Target, a putative fimbrial usher from Klebsiella pneumoniae (possibly a single domain of it): MSNFWGAVHPTRGAIVRAEYKTAIGHRVLMTLTRPGGKPVPFGAMASLLKSEENASIVGDGGEVLLSGLPQKGTLQVKWGNGQGQETTCRADYIAHKSAGASGLWNATSVCQ

Starting binder, a 121-residue nanobody: QVQLQESGGGLVQAGGSLRLSCAASRSDYRIFQMNWYRQPPGMQRELVATIYIFVYASYADSVKGRFTISRDRARNTVYLQMNSLKPEDTGVYYCNAMLQNLETGISRSYWGQGTQVTVSS

In silico complex, binder last:
Amino acid sequence: MSNFWGAVHPTRGAIVRAEYKTAIGHRVLMTLTRPGGKPVPFGAMASLLKSEENASIVGDGGEVLLSGLPQKGTLQVKWGNGQGQETTCRADYIAHKSAGASGLWNATSVCQ
Amino acid sequence: QVQLQESGGGLVQAGGSLRLSCAASRSDYRIFQMNWYRQPPGMQRELVATIYIFVYASYADSVKGRFTISRDRARNTVYLQMNSLKPEDTGVYYCNAMLQNLETGISRSYWGQGTQVTVSS
Repeated sequence: MSNFWGAVHPTRGAIVRAEYKTAIGHRVLMTLTRPGGKPVPFGAMASLLKSEENASIVGDGGEVLLSGLPQKGTLQVKWGNGQGQETTCRADYIAHKSAGASGLWNATSVCQ
Repeated sequence: QVQLQESGGGLVQAGGSLRLSCAASRSDYRIFQMNWYRQPPGMQRELVATIYIFVYASYADSVKGRFTISRDRARNTVYLQMNSLKPEDTGVYYCNAMLQNLETGISRSYWGQGTQVTVSS
């Protein structure tokens, strides 16, 4: 699989790297599943527990890129229709450096 | 301080195409993720497409193969190319940006005002 940074825009990496050198925490590519193995739904919002400021929107397959994360922690994930029902779950994670990807970390976690 | 402005909406016949634009006015902040949402008449707002600025794009199942999100780095603008439009694509389309504060690393969400897309049968 191609490097996230290199596969999209290699020349932009220099600017992004400088910006992330001043940011606190890691960039983590998270794969989130629910009990039973289904992915967290497309469009869910994931953030550090009790923080809305490091939020990101979940894409296909439960995959979400979050920035500013500690190496380990707990995410709160929520989704719903906004008209009366909201589902939340929590995901404990430990991030690991991706082999061959500079500056990107990976984690897989079950959100329950 | 950050302003997002959508444009490119309008009336189009089924099977036609539109290209929506979302321009960010300022960047004291780094744009981390850009999203397109739509709100059909009488329904809830739903995510249509998302792009992490330096990684992949993802799409709702209902628009895969028909819609493409892309970025013009030089103009700090994100586009949604909508092909093979259907009446069920009718709605107000909003752009949404997650911007990271360069000092704190904290990301926050900003919304545009919306642009109407109407697909006639």

The site lies mostly on the target's strands, around Ala55 to Ser67, with Phe42 and the loop residues Glu53 and Asn54 alongside. The nanobody meets it with all three CDRs and some framework, including salt bridges from its Lys64 to target Asp60 and its Arg108 to target Glu53. Numbering is sequential along each chain and follows no antibody scheme. Every structure and outcome here is a computed prediction, not a laboratory measurement.

Each step substitutes residues in the running best, initially the starting binder. After F54L+S58P, the binder is predicted to hold the target more loosely. In CDR2, Phe54 grazes target Trp5 and Ser58 rests against target Gly59, but the variant has no reliable pose. Proline removes a backbone NH and may distort the strand, though Leu54 could share the blame.

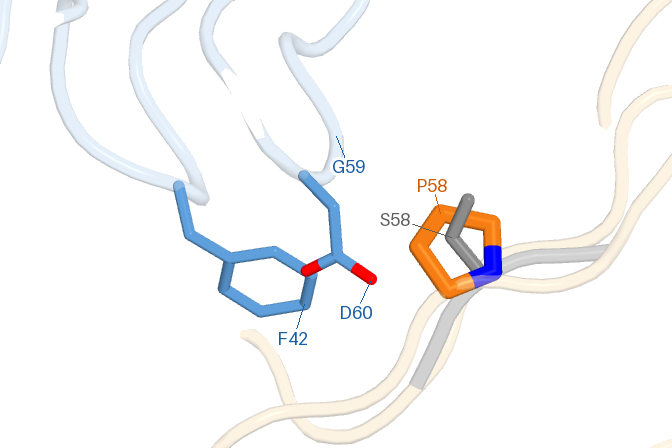
S58P beside target Phe42, Gly59 and Asp60, with the old side chain gray, the new one orange and target residues blue. The close-ups each come from a single predicted structure, whose polar contacts are dashed; the description keeps to bonds found in a majority of the models.

Checked in silico, S58R+Y59V+G105P+I106L looks like a large downgrade. No dependable pose remains. Ser58 changes again, and CDR3 alters both Gly105, whose backbone hydrogen-bonds to target Asn54, and Ile106, which leans on target Glu53. Proline may not tolerate the glycine's backbone shape.

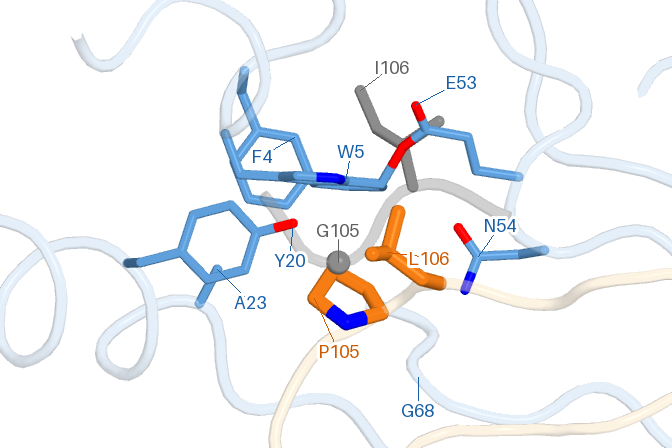
G105P and I106L near target Glu53 and Asn54.

Under F32Y+L102K, the predicted interaction is essentially unaffected. In CDR1, Phe32 lies across target Leu65, Leu66 and Ser67. In a shifted pose, Tyr32 keeps Ser67 and hydrogen-bonds to the target's Ala55 backbone, apparently an even trade. Lys102 makes no lasting contact, and the starting binder stays.

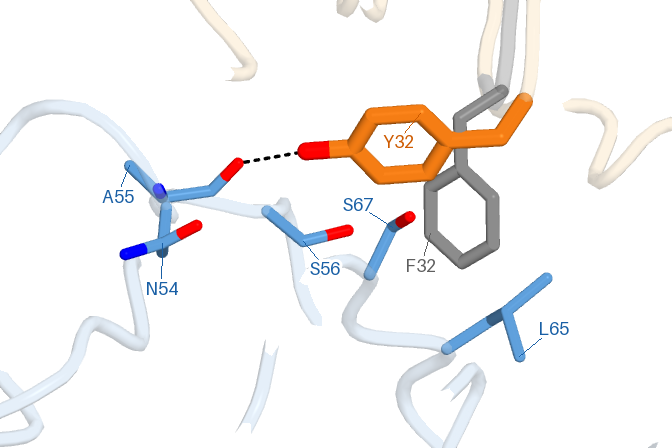
F32Y with target Ala55, Leu65 and Ser67, the old binder laid onto the new pose.

After F32V+S107A, the modelled hold is far looser, with no credible pose. Valine shrinks the binder's cover over target Leu65 to Ser67. Ser107 in CDR3 bonds to target Glu53 backbone to backbone, which alanine could also do, so that bond alone does not explain the result.

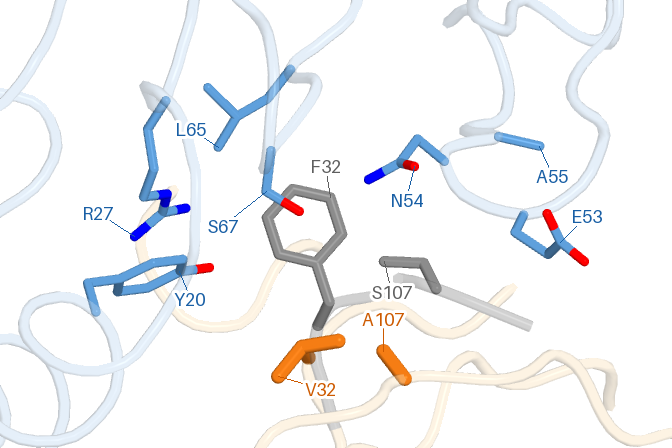
F32V and S107A on the earlier pose, near target Glu53, Leu65 and Ser67.

F32G+Y59I computes as a large downgrade, and the pose becomes uncertain. Glycine strips away the ring at binder position 32 and may loosen CDR1. Tyr59 only brushes target Phe42 and Asp60, but could help support its own strand.

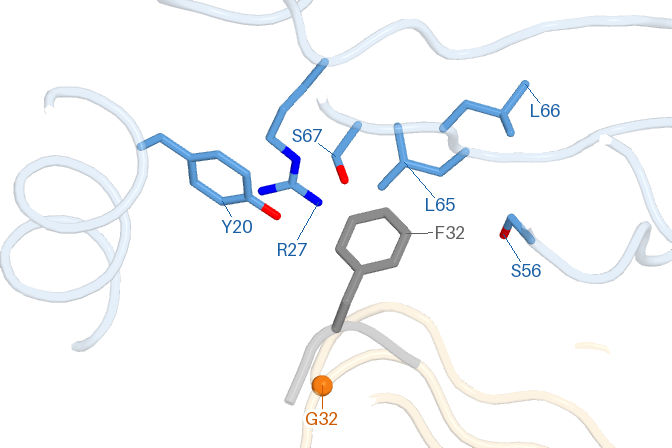
F32G on the earlier pose, facing target Leu65, Leu66 and Ser67.

Under Y56V+S107F, interaction is predicted to be strongly disfavoured. Binder Tyr56 has only a glancing contact with target Glu63, while Ser107 sits where the two backbones meet. A phenyl ring there might prevent that close approach, but no trustworthy pose shows it.

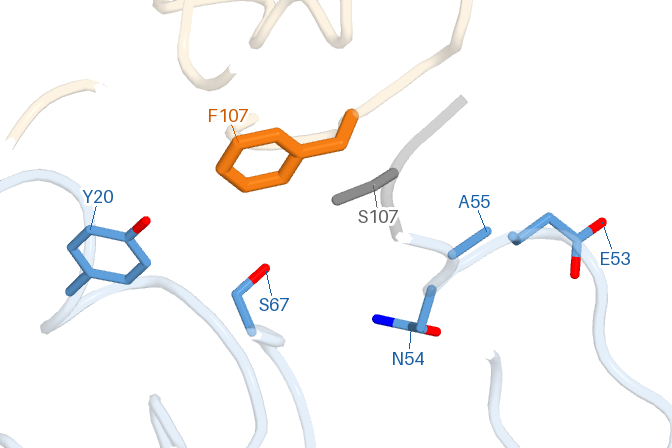
S107F on the earlier pose, near target Glu53, Asn54 and Ser67.

After S58T+I106V, the binder is expected to hold on far more loosely. These mild changes, a methyl added beside target Gly59 and one removed beside target Glu53, leave no convincing pose. At least one of the two positions seems to need a close fit.

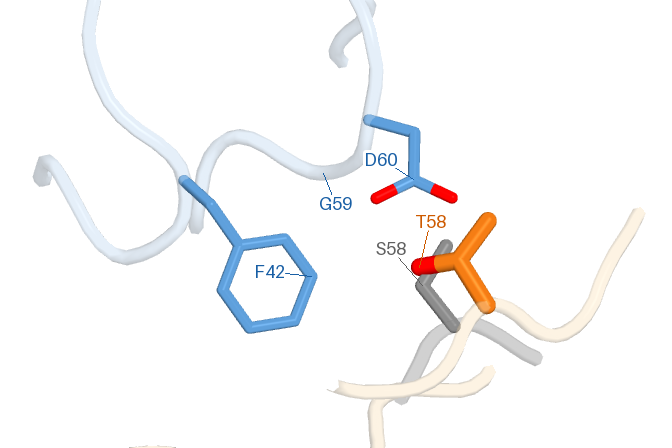
S58T beside target Phe42, Gly59 and Asp60.

In silico, V55L+S107T looks like an upgrade and becomes the running best. The longer Leu55 in CDR2 settles against target Leu65, which valine only skims. The pose shifts, and Thr107 moves its backbone pairing from target Glu53 to Asn54, nestles against that residue and hydrogen-bonds to target Ser67. Threonine keeps a hydroxyl and suits extended backbones, though either substitution could supply the gain.

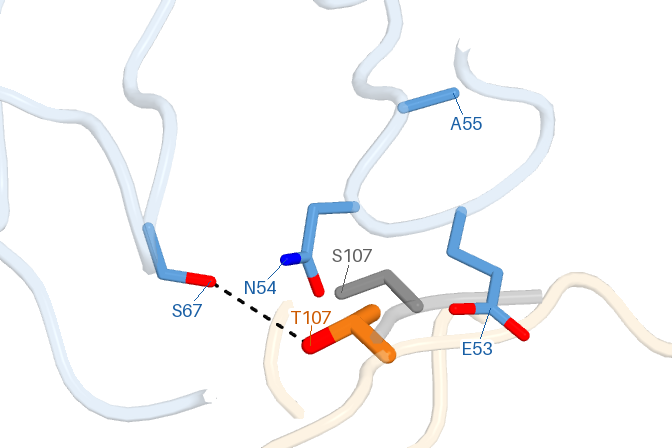
S107T with target Glu53, Asn54, Ala55 and Ser67.

Under S58W+I106Y, modelled interaction is strongly disfavoured and no clear pose emerges. Binder Ser58 now lies against target Gly59 and Asp60 and bonds to the Asp60 backbone, while Ile106 touches target Tyr20 and Glu53. Large rings probably crowd one or both spots.

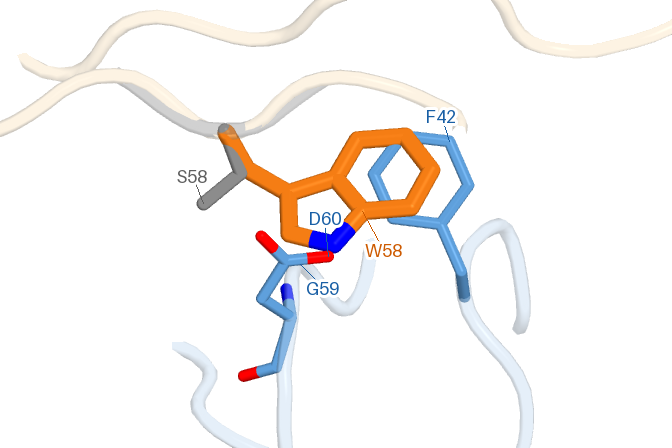
S58W on the earlier pose, by target Phe42, Gly59 and Asp60.

After N35W+S58L, the predicted hold is much weaker, without a settled pose. Binder Asn35 sits against target Ile57, where tryptophan may be too large. Leu58 has no hydroxyl to offer the target's Asp60 backbone.

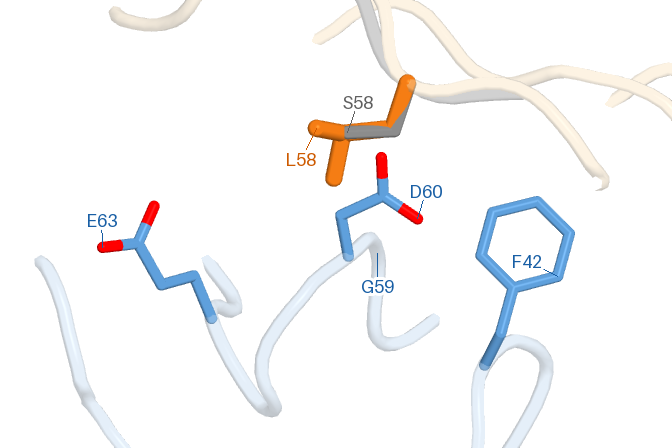
S58L on the earlier pose, near target Phe42, Gly59 and Asp60.

N35S+L55I looks like a large downgrade in the model. The shorter Ser35 scarcely reaches target Ile57, and although Ile55 still meets target Leu65, the pose shifts. Together with the previous step, this suggests that binder position 35 needs a medium-sized side chain.

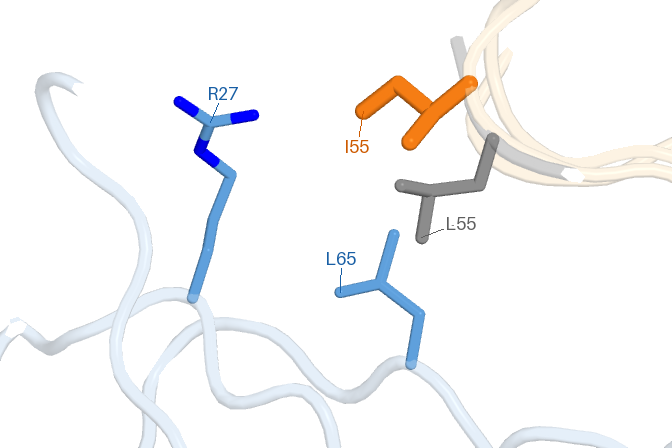
L55I beside target Arg27 and Leu65.

Under Q33L+Y52F+S58Y+T107R, interaction is expected to be heavily disfavoured, and the binder cannot be placed reliably. All four original residues make hydrogen bonds: Gln33 and Tyr52 to the target's Ile57 backbone, Ser58 to its Asp60 backbone, and Thr107 to its Asn54 and Ser67. The replacements remove polar groups or add bulk, and their effects cannot be separated.

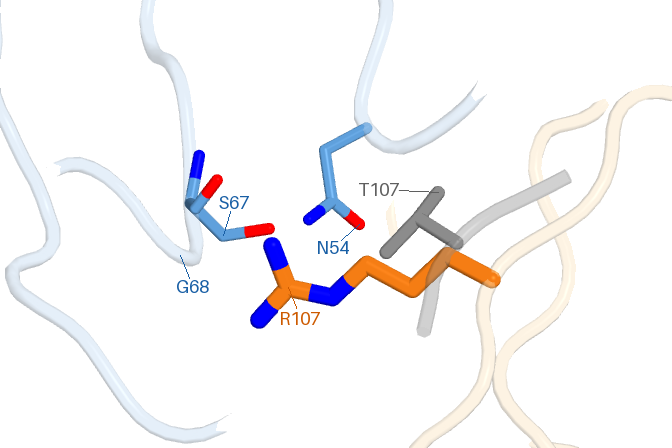
T107R on the earlier pose, near target Asn54, Ser67 and Gly68.

After I53S+L102I, the binder is predicted to hold on more tightly, making this the running best. Neither position has a persistent target contact before or after. Elsewhere, binder Phe54 gains contact with target Leu65 and binder Ser58 with target Phe42, so the benefit may come indirectly through loop shape.

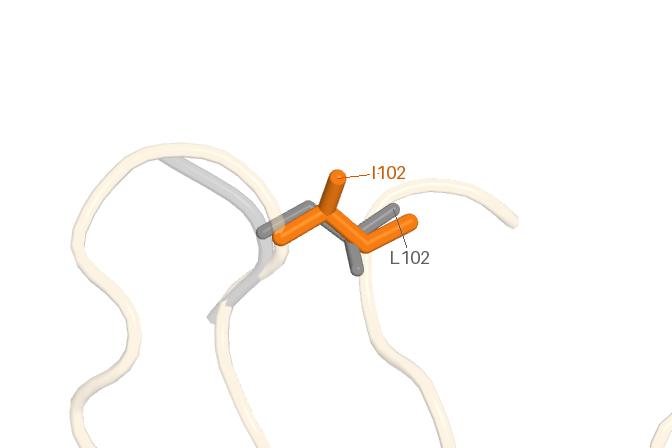
L102I, with no target residue close enough to be drawn.

Checked computationally, F32V+M98F looks like a large downgrade. In CDR3, Phe98 spreads over target Ala55, Ser56 and Ile57, where methionine touches just Ile57, but Val32 keeps only target Ser67. The binder also loses Asn35's contact with target Ile57, Tyr52's bond to the target's Leu65 backbone and Phe54's contact with target Arg27. The rigid ring may displace its neighbours.

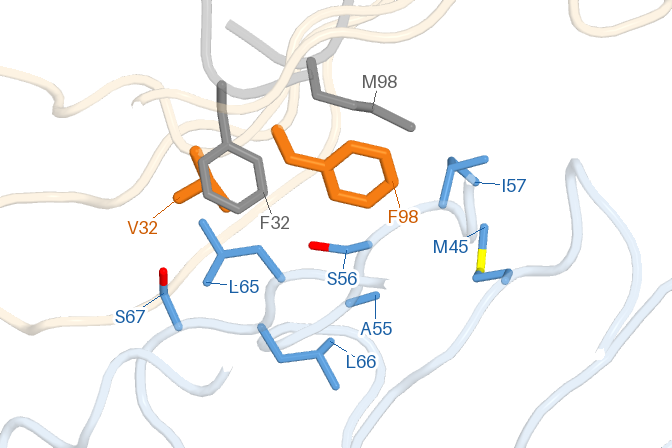
F32V and M98F with target Ala55, Ser56, Ile57 and Ser67.

Under Y52L+A57P+M98F+I102P, the computed interaction is disfavoured. Leu52 still touches target Leu65 but gives up tyrosine's bonds to the target's Ile57 and Leu65 backbone and its contact with Val64. Binder Tyr56 loses a hydrogen bond to target Glu63, and neither proline engages the target. Phe98 again broadens its contact without a net gain.

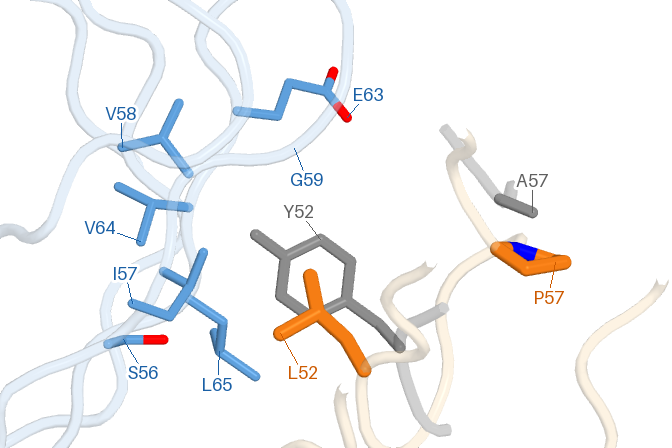
Y52L and A57P near target Ile57, Glu63, Val64 and Leu65.

After F32L+N35S+Y59W+T104Y, the modelled grip is far looser, with no firm pose. The binder's side chains facing target Leu65 and Ile57 both shrink, while those at the fringe, near target Phe42 and Ala23, grow. Ser35 is again a suspect, though not an isolated one.

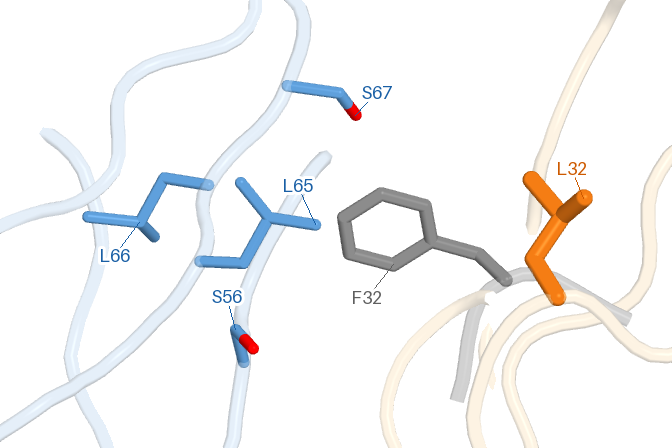
F32L on the earlier pose, facing target Leu65, Leu66 and Ser67.

Q33T+Y56K computes as a steep downgrade. Lys56 replaces tyrosine's hydrogen bond to target Glu63 with a salt bridge, but Thr33 loses glutamine's bonds to target Ser56 and the Ile57 backbone. Binder Tyr52 also lets go of target Ile57 and Val64, and binder Leu47 of target Gly43. Threonine seems too short, and the new charge pair does not compensate.

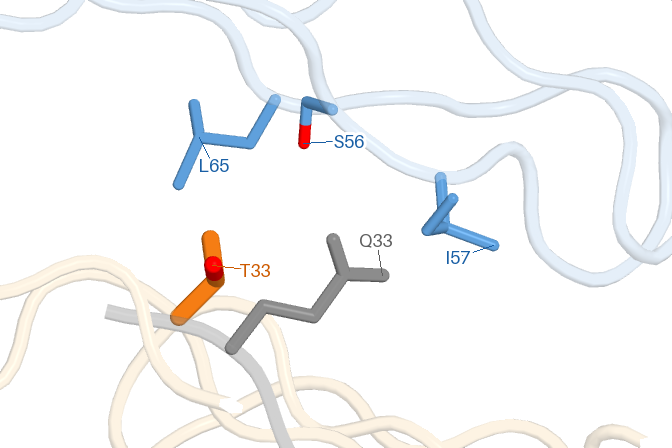
Q33T with target Ser56, Ile57 and Leu65.

Under F32V+Y52S+A57P+Q100E, interaction is predicted to be favoured, and the variant becomes the running best. Val32 makes only light contacts, and Ser52 keeps target Leu65 without tyrosine's backbone bonds. Pro57 stays clear of the target, and Glu100, like the glutamine, just grazes target Ser67. As the pose shifts, binder Phe54 reaches target Leu104 and binder Leu55 reaches target Leu29. Binder Gln33 trades its bond to target Ser56 for packing, and Tyr56 loses its bond to target Glu63. Removing both rings may let CDR2 settle differently, which could explain why Val32 succeeds here after appearing in two poor variants.

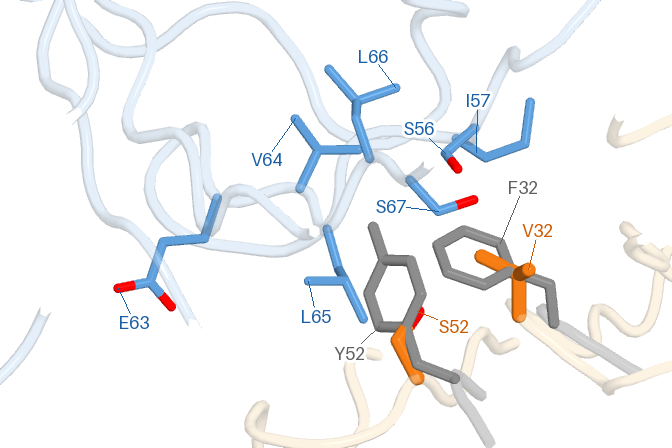
Y52S and F32V with target Ser56, Ile57, Leu65 and Ser67.

The best design overall carries F32V+Y52S+I53S+V55L+A57P+Q100E+L102I+S107T. It has a confidently modelled interface and is predicted to bind far better than the starting nanobody.

Final sequence: QVQLQESGGGLVQAGGSLRLSCAASRSDYRIVQMNWYRQPPGMQRELVATISSFLYPSYADSVKGRFTISRDRARNTVYLQMNSLKPEDTGVYYCNAMLENIETGITRSYWGQGTQVTVSS

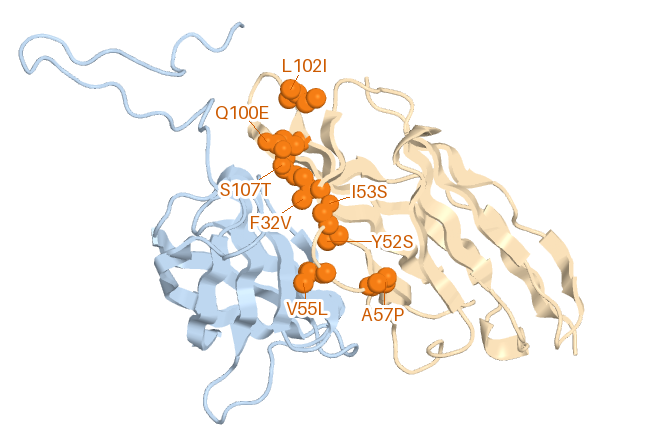
The final complex, target pale blue and binder pale orange, with side chains that differ from the start as orange spheres.

The predictions favour hydrophobic side chains at binder positions 54 and 55, where phenylalanine covers target Arg27, Leu65 and Leu104, and leucine covers Leu29, Glu63 and Val64. Around target Ile57 they favour the binder's Gln33, long enough to bond to the backbone, with medium-sized Asn35 and flexible Met98. Small hydroxyl-bearing residues suit the close approaches: binder Ser58 at target Gly59 and Asp60, and binder Thr107 at target Asn54 and Ser67. The binder's Leu47 and Ala60 against target Phe42, its Ile106 against target Glu53, and the salt bridges from Lys64 and Arg108 complete the interface.

The predictions argue against replacing binder Ser58, shortening Gln33, resizing Asn35 or adding bulk at 98 and 107, although each was tested only alongside other substitutions. The rings at binder positions 32 and 52 appear dispensable, but the only gain without them comes when both shrink together, accompanied by A57P+Q100E.